The target is a nucleotidyltransferase domain-containing protein from the Bacillus cereus group.

Target sequence: MNEKAQKELHTLVKQITNTNQEVVKVILFGSYAYGSPNEDSDFDLCVLVNDTVENVREIRKQIHLSVYEIMETPIDLMVYQVSKFKARASNVVTLEYKIDKEGVVLHGEQ

Starting minibinder: QNIRSDQYSPYELRVYDELIEEYQAWVKANGKVSSKERRAKARELIIQAKAKYDGVDFSVSGFLFDMELLEQQ

The two are predicted to dock like this:
């Protein structure tokens, strides 16, 4: 991954985690993590939030709002409570399994 | 279809199922399509759904993964 993309990701993750206190972990997946990104590639981010969050749809909206003014590369977000992500990631056929195995942890413990 | 029923609300699932049907019909109608074309179509459908229905906003990469999974079944 090139230096510009790394800097953009660093800035995005800091903004997300500084403005959304329920965020526990951020994982990069997709082409920037394990594929061949091109000019049209999005940053694919998996965001894990505390299980106390009831409405992940609202958190997803809040994350988008927190970054849209600084975002250059488009972001594709998937947001989960930690326990819900773990449940899906335990099944080898899911995207969440692949994110858990092959994703790049940008924030939070590995 | 029961895909992601452990994640989405019943309302979200109804919209998601509509997107699945539209995407599958588009693939069938267009034959062999590239990964770039598939992503562009998925994004178009998701943007249209967000504009048409309150409170839905799906991941493009999540949707495309699900479509590939369904094709293998």
């Amino acid at each position: 991954m090139n230096e510009k993309a790394q800097k953009e990701l660093h800035t995005l993750v800091k903004q997300i985690t500084n403005t959304n206190q329920e965020v526990v972990k951020v994982i990069l997946f997709g082409s920037y993590a394990y594929g061949s990104p091109n000019e049209d590639s999005d940053f694919d981010l998996c965001v894990l939030v505390n299980d106390t969050v009831e409405n992940v749809r609202e958190i997803r909206k809040q994350i988008h709002l927190s970054v849209y003014e600084i975002m250059e590369t488009p972001i594709d977000l998937m947001v989960y409570q930690v326990s819900k992500f773990k449940a899906r990631a335990s099944n080898v056929v899911t995207l969440e399994y692949k994110i858990d195995k092959e994703g790049v942890v940008l924030h939070g413990e590995q | 279809q029961n895909i992601r029923s452990d994640q989405y609300s019943p309302y979200e699932l109804r919209v998601y199922d509509e997107l699945i049907e539209e995407y599958q019909a588009w693939v069938k109608a267009n034959g062999k399509v590239s990964s770039k074309e598939r992503r562009a179509k998925a994004r178009e459908l998701i943007i249209q759904a967000k504009a048409k229905y309150d409170g839905v906003d799906f991941s493009v990469s999540g949707f495309l993964f699900d479509m590939e999974l369904l094709e293998q079944q």

Every structure and binding effect described here is a computational prediction, not a measurement.

## Mutant 1: R4W, S59R, F65L

The binder's loop residue R4 forms a salt bridge with target E96 and lies against target R88. Its S59 hydrogen-bonds to target D76 and touches target M78, while F65, on its third helix, rests on target V93, T94 and L95. Where does a mutant with R4W, S59R and F65L stand against the start?

Prediction: Far behind.

No reliable bound structure emerges, so the damage cannot be traced to one substitution. The starting design remains the incumbent, our best so far.

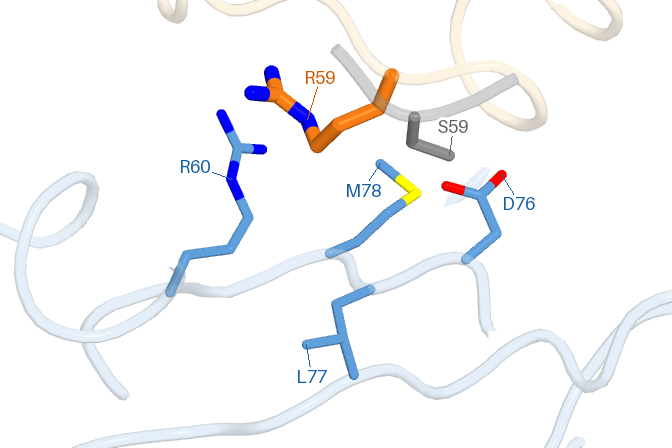
S59R near target R60, D76, L77 and M78, with the old side chain gray, the new one orange and target residues blue. Throughout, dashed lines are the polar contacts of just the one model drawn; the text counts only contacts that most of the models share.

## Mutant 2: R4L, R43P, F65Q

Binder R4 and F65 change again, joined by R43, which pairs with target D42 from the binder's second helix. What's the likely effect of R4L, R43P and F65Q?

Prediction: Likely a large loss in binding.

The mutant cannot be placed on the target with confidence. Plausible causes include removing salt bridges, making a hydrophobic contact polar and putting proline into a helix.

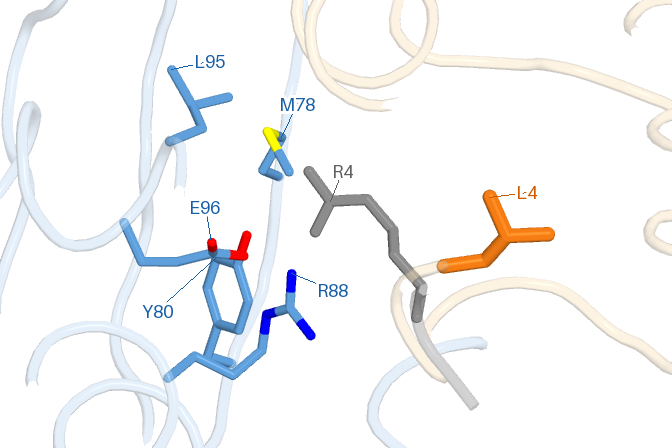
R4L among target M78, Y80, R88, L95 and E96.

## Mutant 3: Q7E, R43N, S59D

The binder's loop residue Q7 only grazes target Y80, R88 and E96, while its R43 and S59 engage target D42 and D76. Do Q7E, R43N and S59D improve or worsen binding?

Prediction: They worsen it greatly.

There is no dependable pose to inspect, but charge is a suspect: the binder loses a positive group and gains a negative one beside the target's aspartates.

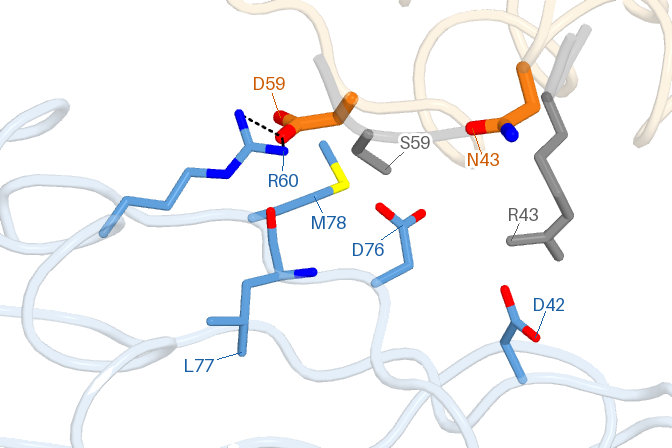
S59D and R43N with target D42, R60, D76, L77 and M78.

## Mutant 4: G55A, D57Q, F65Y

In the loop before the binder's third helix, the G55 backbone hydrogen-bonds to target R57, and D57 holds target R60 through a salt bridge and a backbone hydrogen bond. Binder F65 covers target V93 to L95. Are G55A, D57Q and F65Y likely to hurt the interaction?

Prediction: Yes, they likely hurt it.

Binder Q57 finds a hydrogen bond to target H64, and Y65 finds one to the backbone of target V93. These apparently fail to repay the loop's lost salt bridge and backbone bonds.

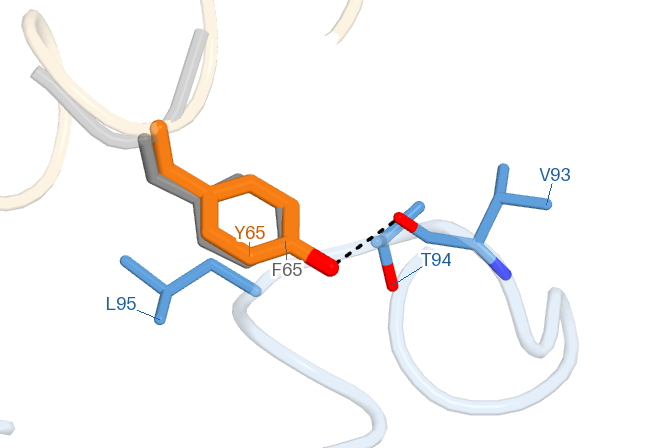
F65Y beside target V93, T94 and L95.

## Mutant 5: R43K, G62A, F65W

Binder R43 pairs with target D42. On the binder's third helix, G62 hardly reaches target M78 and L95, and F65 sits on target V93 to L95. Where do R43K, G62A and F65W leave the design relative to the incumbent?

Prediction: Ahead of it.

Binder K43 keeps the salt bridge, and A62 sets its methyl group against target M78. W65 retains the old packing, extends to target K98 and hydrogen-bonds to the backbone of target V93. Fuller packing probably helps, though the credit cannot be divided. All three substitutions carry forward.

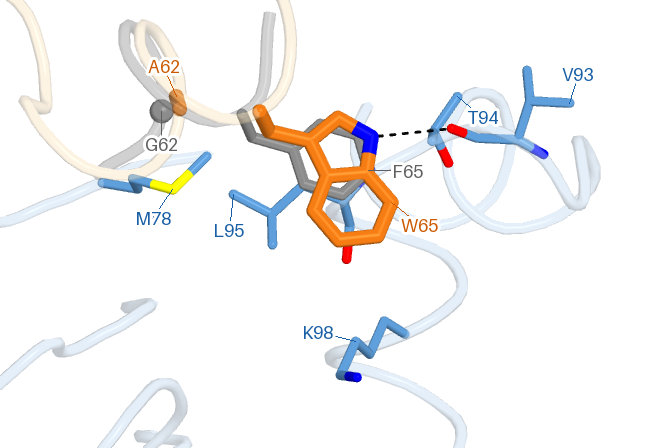
F65W and G62A with target M78, V93, T94, L95 and K98.

## Mutant 6: R4N, E12Y, S59L

E12, on the binder's first helix, forms a salt bridge with target R57. Binder R4 pairs with target E96, and S59 bonds to target D76. What should we expect from R4N, E12Y and S59L?

Prediction: Likely a steep drop in binding.

No trustworthy complex is predicted. None of the replacements is charged and leucine's side chain cannot hydrogen-bond, so lost polar pairing is a reasonable guess.

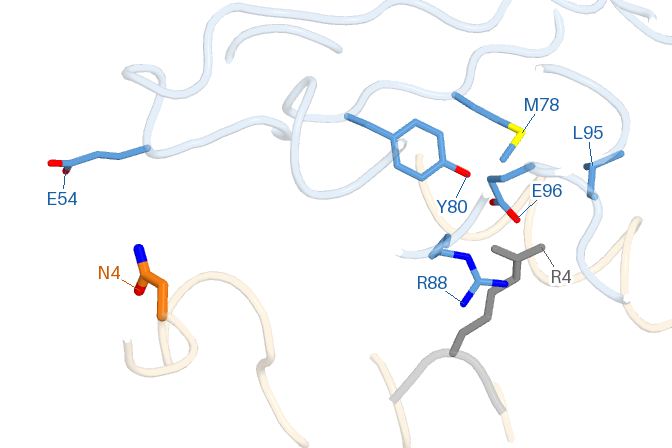
R4N, overlaid on the earlier design's pose, near target Y80, R88 and E96.

## Mutant 7: S5E, Q7E, W65F

In the binder's opening loop, S5 has no stable contact and Q7 leans on target Y80. Binder W65 spans target V93, T94, L95 and K98. Is binding better or worse with S5E, Q7E and W65F?

Prediction: Worse.

Binder E7 gains hydrogen bonds and a salt bridge to target R88, but sits near the like-charged target E96, and binder R4 slips off R88. F65 loses target K98 and the bond to target V93. This fits a preference for tryptophan, although the loop changes may contribute.

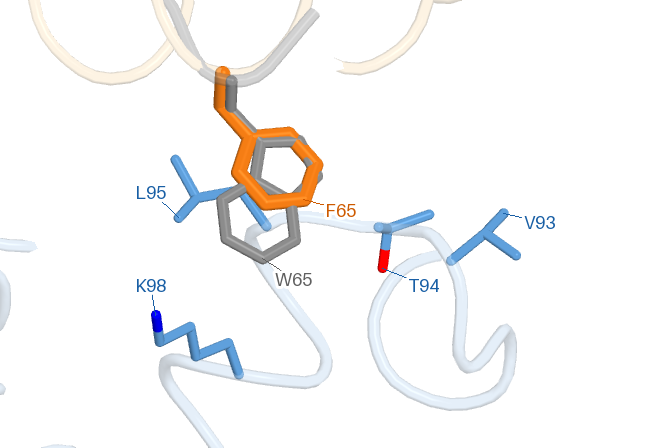
W65F against target V93, T94, L95 and K98.

## Mutant 8: D6N, S61N, A62S

The binder's loop residue D6 pairs with target R88. On its third helix, S61 touches target F29 and hydrogen-bonds to target D44 and D76, while A62 meets target M78. Will D6N, S61N and A62S harm the interaction?

Prediction: Yes, probably severely.

Binder N6 and S62 make only glancing contact. N61 keeps serine's partners, but binder R39 loses its salt bridges to target D44 and D76, perhaps because the larger asparagine crowds that acidic cluster.

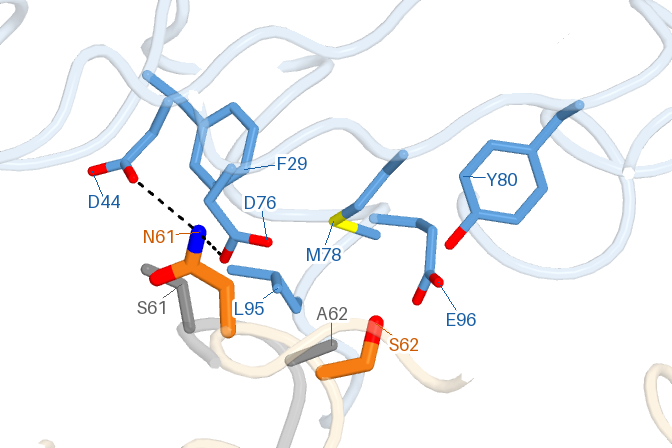
S61N and A62S with target F29, D44, D76 and M78.

## Mutant 9: E12N, V60E, S61D

Binder E12 pairs with target R57. The backbones of binder V60 and S61 bond to target D76, and the serine also contacts target F29 and D44. How does a mutant with E12N, V60E and S61D compare with the incumbent?

Prediction: It falls far behind.

Its position on the target is uncertain. Repulsion is a likely reason, since the new carboxylates would face an already acidic surface.

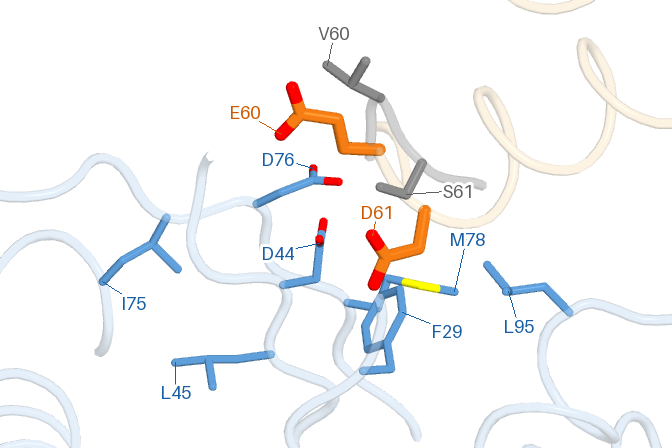
S61D and V60E, overlaid on the earlier design's pose, near target F29, D44 and D76.

## Mutant 10: Q7I, K36R, S61A

Binder Q7 rests on target Y80, and K36, on the second helix, has no lasting contact in the incumbent. The hydroxyl of binder S61 bonds to target D44 and D76. What's the likely effect of Q7I, K36R and S61A?

Prediction: Likely a gain in binding.

Binder I7 lies against both Y80 and R88 of the target, and R36 forms a salt bridge with target D40. A61 still touches target F29 and keeps its backbone bond to target D76, suggesting the hydroxyl is dispensable in this combination. This mutant becomes the incumbent.

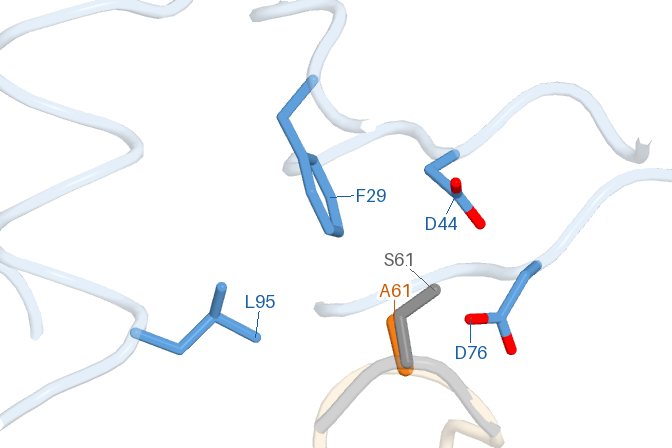
S61A among target F29, D44, D76 and L95.

## Mutant 11: R4K, K43Y, V60K

Binder R4 now hydrogen-bonds to target Y80 as well as contacting target R88 and E96. Binder K43 pairs with target D42, and the V60 backbone bonds to target D76. Are R4K, K43Y and V60K likely to weaken binding?

Prediction: Yes, they likely do.

Binder K4 loses arginine's favorable contacts, and Y43 finds no stable partner. Binder K60 picks up target D42, but R39 loses target D42 and D44, and R36 loses target D40. The added lysine may be competing within an existing charge network.

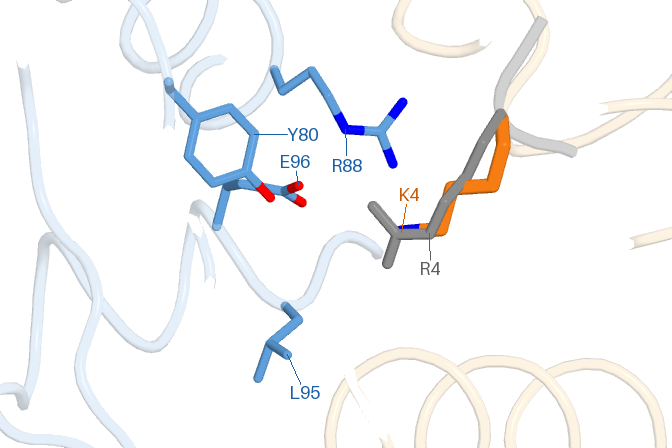
R4K near target Y80, R88, L95 and E96.

## Mutant 12: R36K, D57Q, W65R

Binder R36 and D57 form salt bridges with target D40 and R60, respectively, and W65 covers the patch around target L95. Do R36K, D57Q and W65R strengthen or weaken binding?

Prediction: They weaken it sharply.

Both bridges disappear, along with those of binder R39. Binder Q57 hydrogen-bonds to target R60 and H64, while R65 keeps the bond to target V93 but packs against only target L95. Scattered new contacts seem unable to offset the lost charge pairs and aromatic surface.

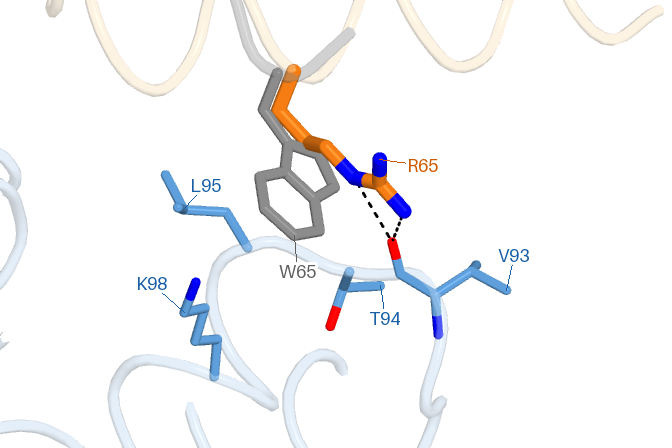
W65R beside target V93, T94, L95 and K98.

## Mutant 13: E12R, D57S, L69Y

Binder E12 and D57 pair with target R57 and R60, while L69, on the third helix, just brushes target V93. Where does a mutant with E12R, D57S and L69Y stand?

Prediction: Behind the incumbent.

Binder Y69 settles onto target V93 and S57 hydrogen-bonds to target R60, but both salt bridges are gone, and binder R12 brings a positive charge close to R60. These target arginines appear to prefer acidic partners.

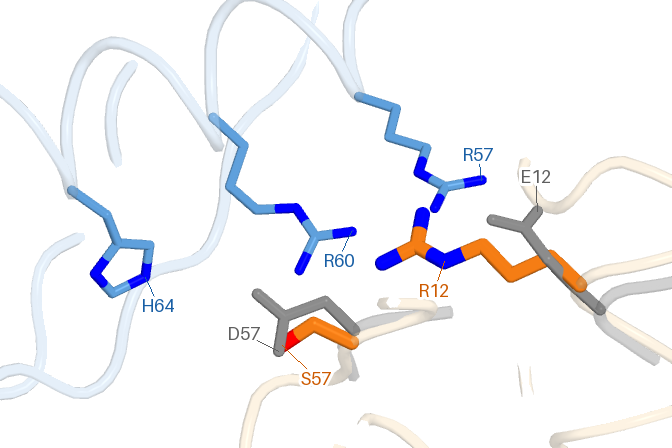
D57S and E12R with target R57, R60 and H64.

## Mutant 14: D6Q, E12W, D57Y

Binder D6, E12 and D57 each pair with a target arginine: R88, R57 and R60, in that order. What are D6Q, E12W and D57Y likely to do?

Prediction: Likely a major loss in binding.

Binder Q6 and W12 make no persistent contact. Y57 lies against target R60 and H64 and bonds to the backbone of target L77, but aromatic bulk seems a poor exchange for complementary charge.

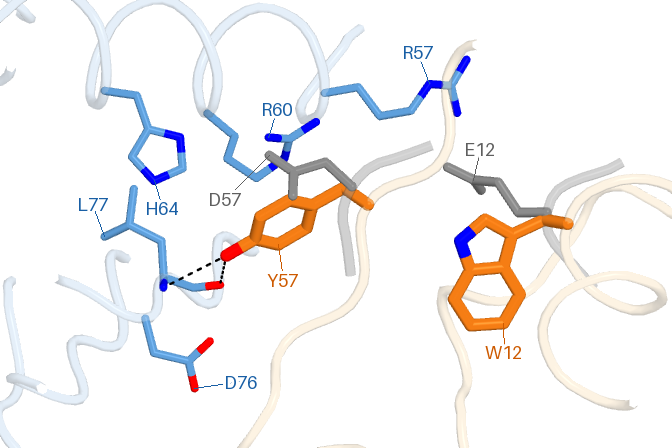
D57Y and E12W with target R57, R60, H64, D76 and L77.

## Mutant 15: R4K, D57E, V60A

Binder R4 contacts target Y80, R88 and E96, D57 holds target R60, and V60 bonds to target D76 through its backbone. Do R4K, D57E and V60A improve or worsen binding?

Prediction: Neither; they look neutral.

Binder E57 and A60 preserve the old contacts, as expected when a charge or a backbone does the work. K4 gives up target Y80 and E96 at no evident net cost, hinting that mutant 11 suffers more from its other substitutions. The incumbent stays.

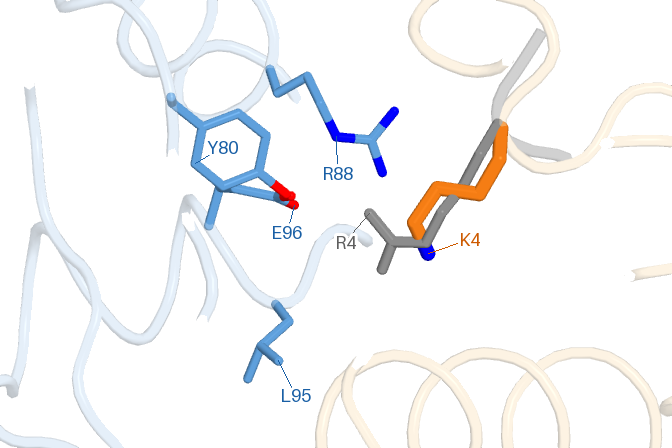
R4K with target Y80, R88, L95 and E96.

## Mutant 16: E12D, D57Y, S59P

Binder E12 and D57 pair with target R57 and R60, and binder S59 hydrogen-bonds to target D76. Would E12D, D57Y and S59P hurt the interaction?

Prediction: Yes, they probably would.

Binder D12 keeps its salt bridge. Y57 again bonds to the backbone of target L77, and P59 nestles against target L77 and M78. The likely costs are the salt bridge to target R60 and serine's bond to target D76.

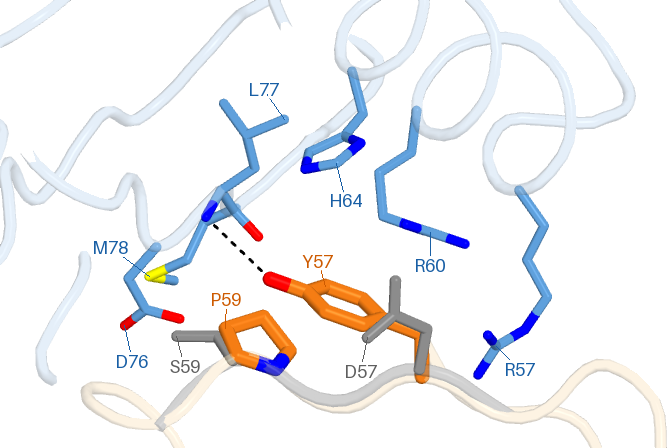
D57Y and S59P near target R60, H64, D76, L77 and M78.

## What this target wants

The best design overall is mutant 10, which carries Q7I, K36R, R43K, S61A, G62A and F65W. It has a confidently modelled interface and is predicted to bind better than the start.

Final sequence: QNIRSDIYSPYELRVYDELIEEYQAWVKANGKVSSRERRAKAKELIIQAKAKYDGVDFSVAAFLWDMELLEQQ

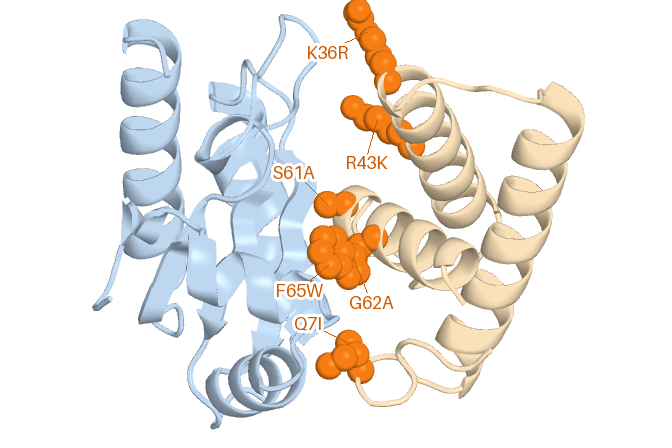
The whole final complex, with the target pale blue, the binder pale orange and side chains that differ from the start as orange spheres.

Every mutant changes several residues, so preferences at single positions are inferences. The predictions favor matching charge patch by patch. Binder R36, R39 and K43 supply positive groups to target D40, D42, D44 and D76, while acids at binder positions 6, 12 and 57 meet target R88, R57 and R60. Either aspartate or glutamate appears acceptable at 57. Binder R4 reaches target Y80 and E96, though lysine can be tolerated there.

Around the start of the binder's third helix, the predictions favor small side chains: serine at 59 for target D76, and alanines at 61 and 62 against target F29 and M78. Binder position 60 works through its backbone, so valine or alanine serves. Larger hydrophobic residues suit the flanks, with isoleucine at binder position 7 against target Y80 and R88, and tryptophan at 65 across target V93, T94, L95 and K98.

The combinations to avoid, on these predictions, put acids or bulkier residues at binder positions 59 to 61, strip the target's arginines of their acidic partners, remove the positive charge at binder position 43, or give up the aromatic ring at 65.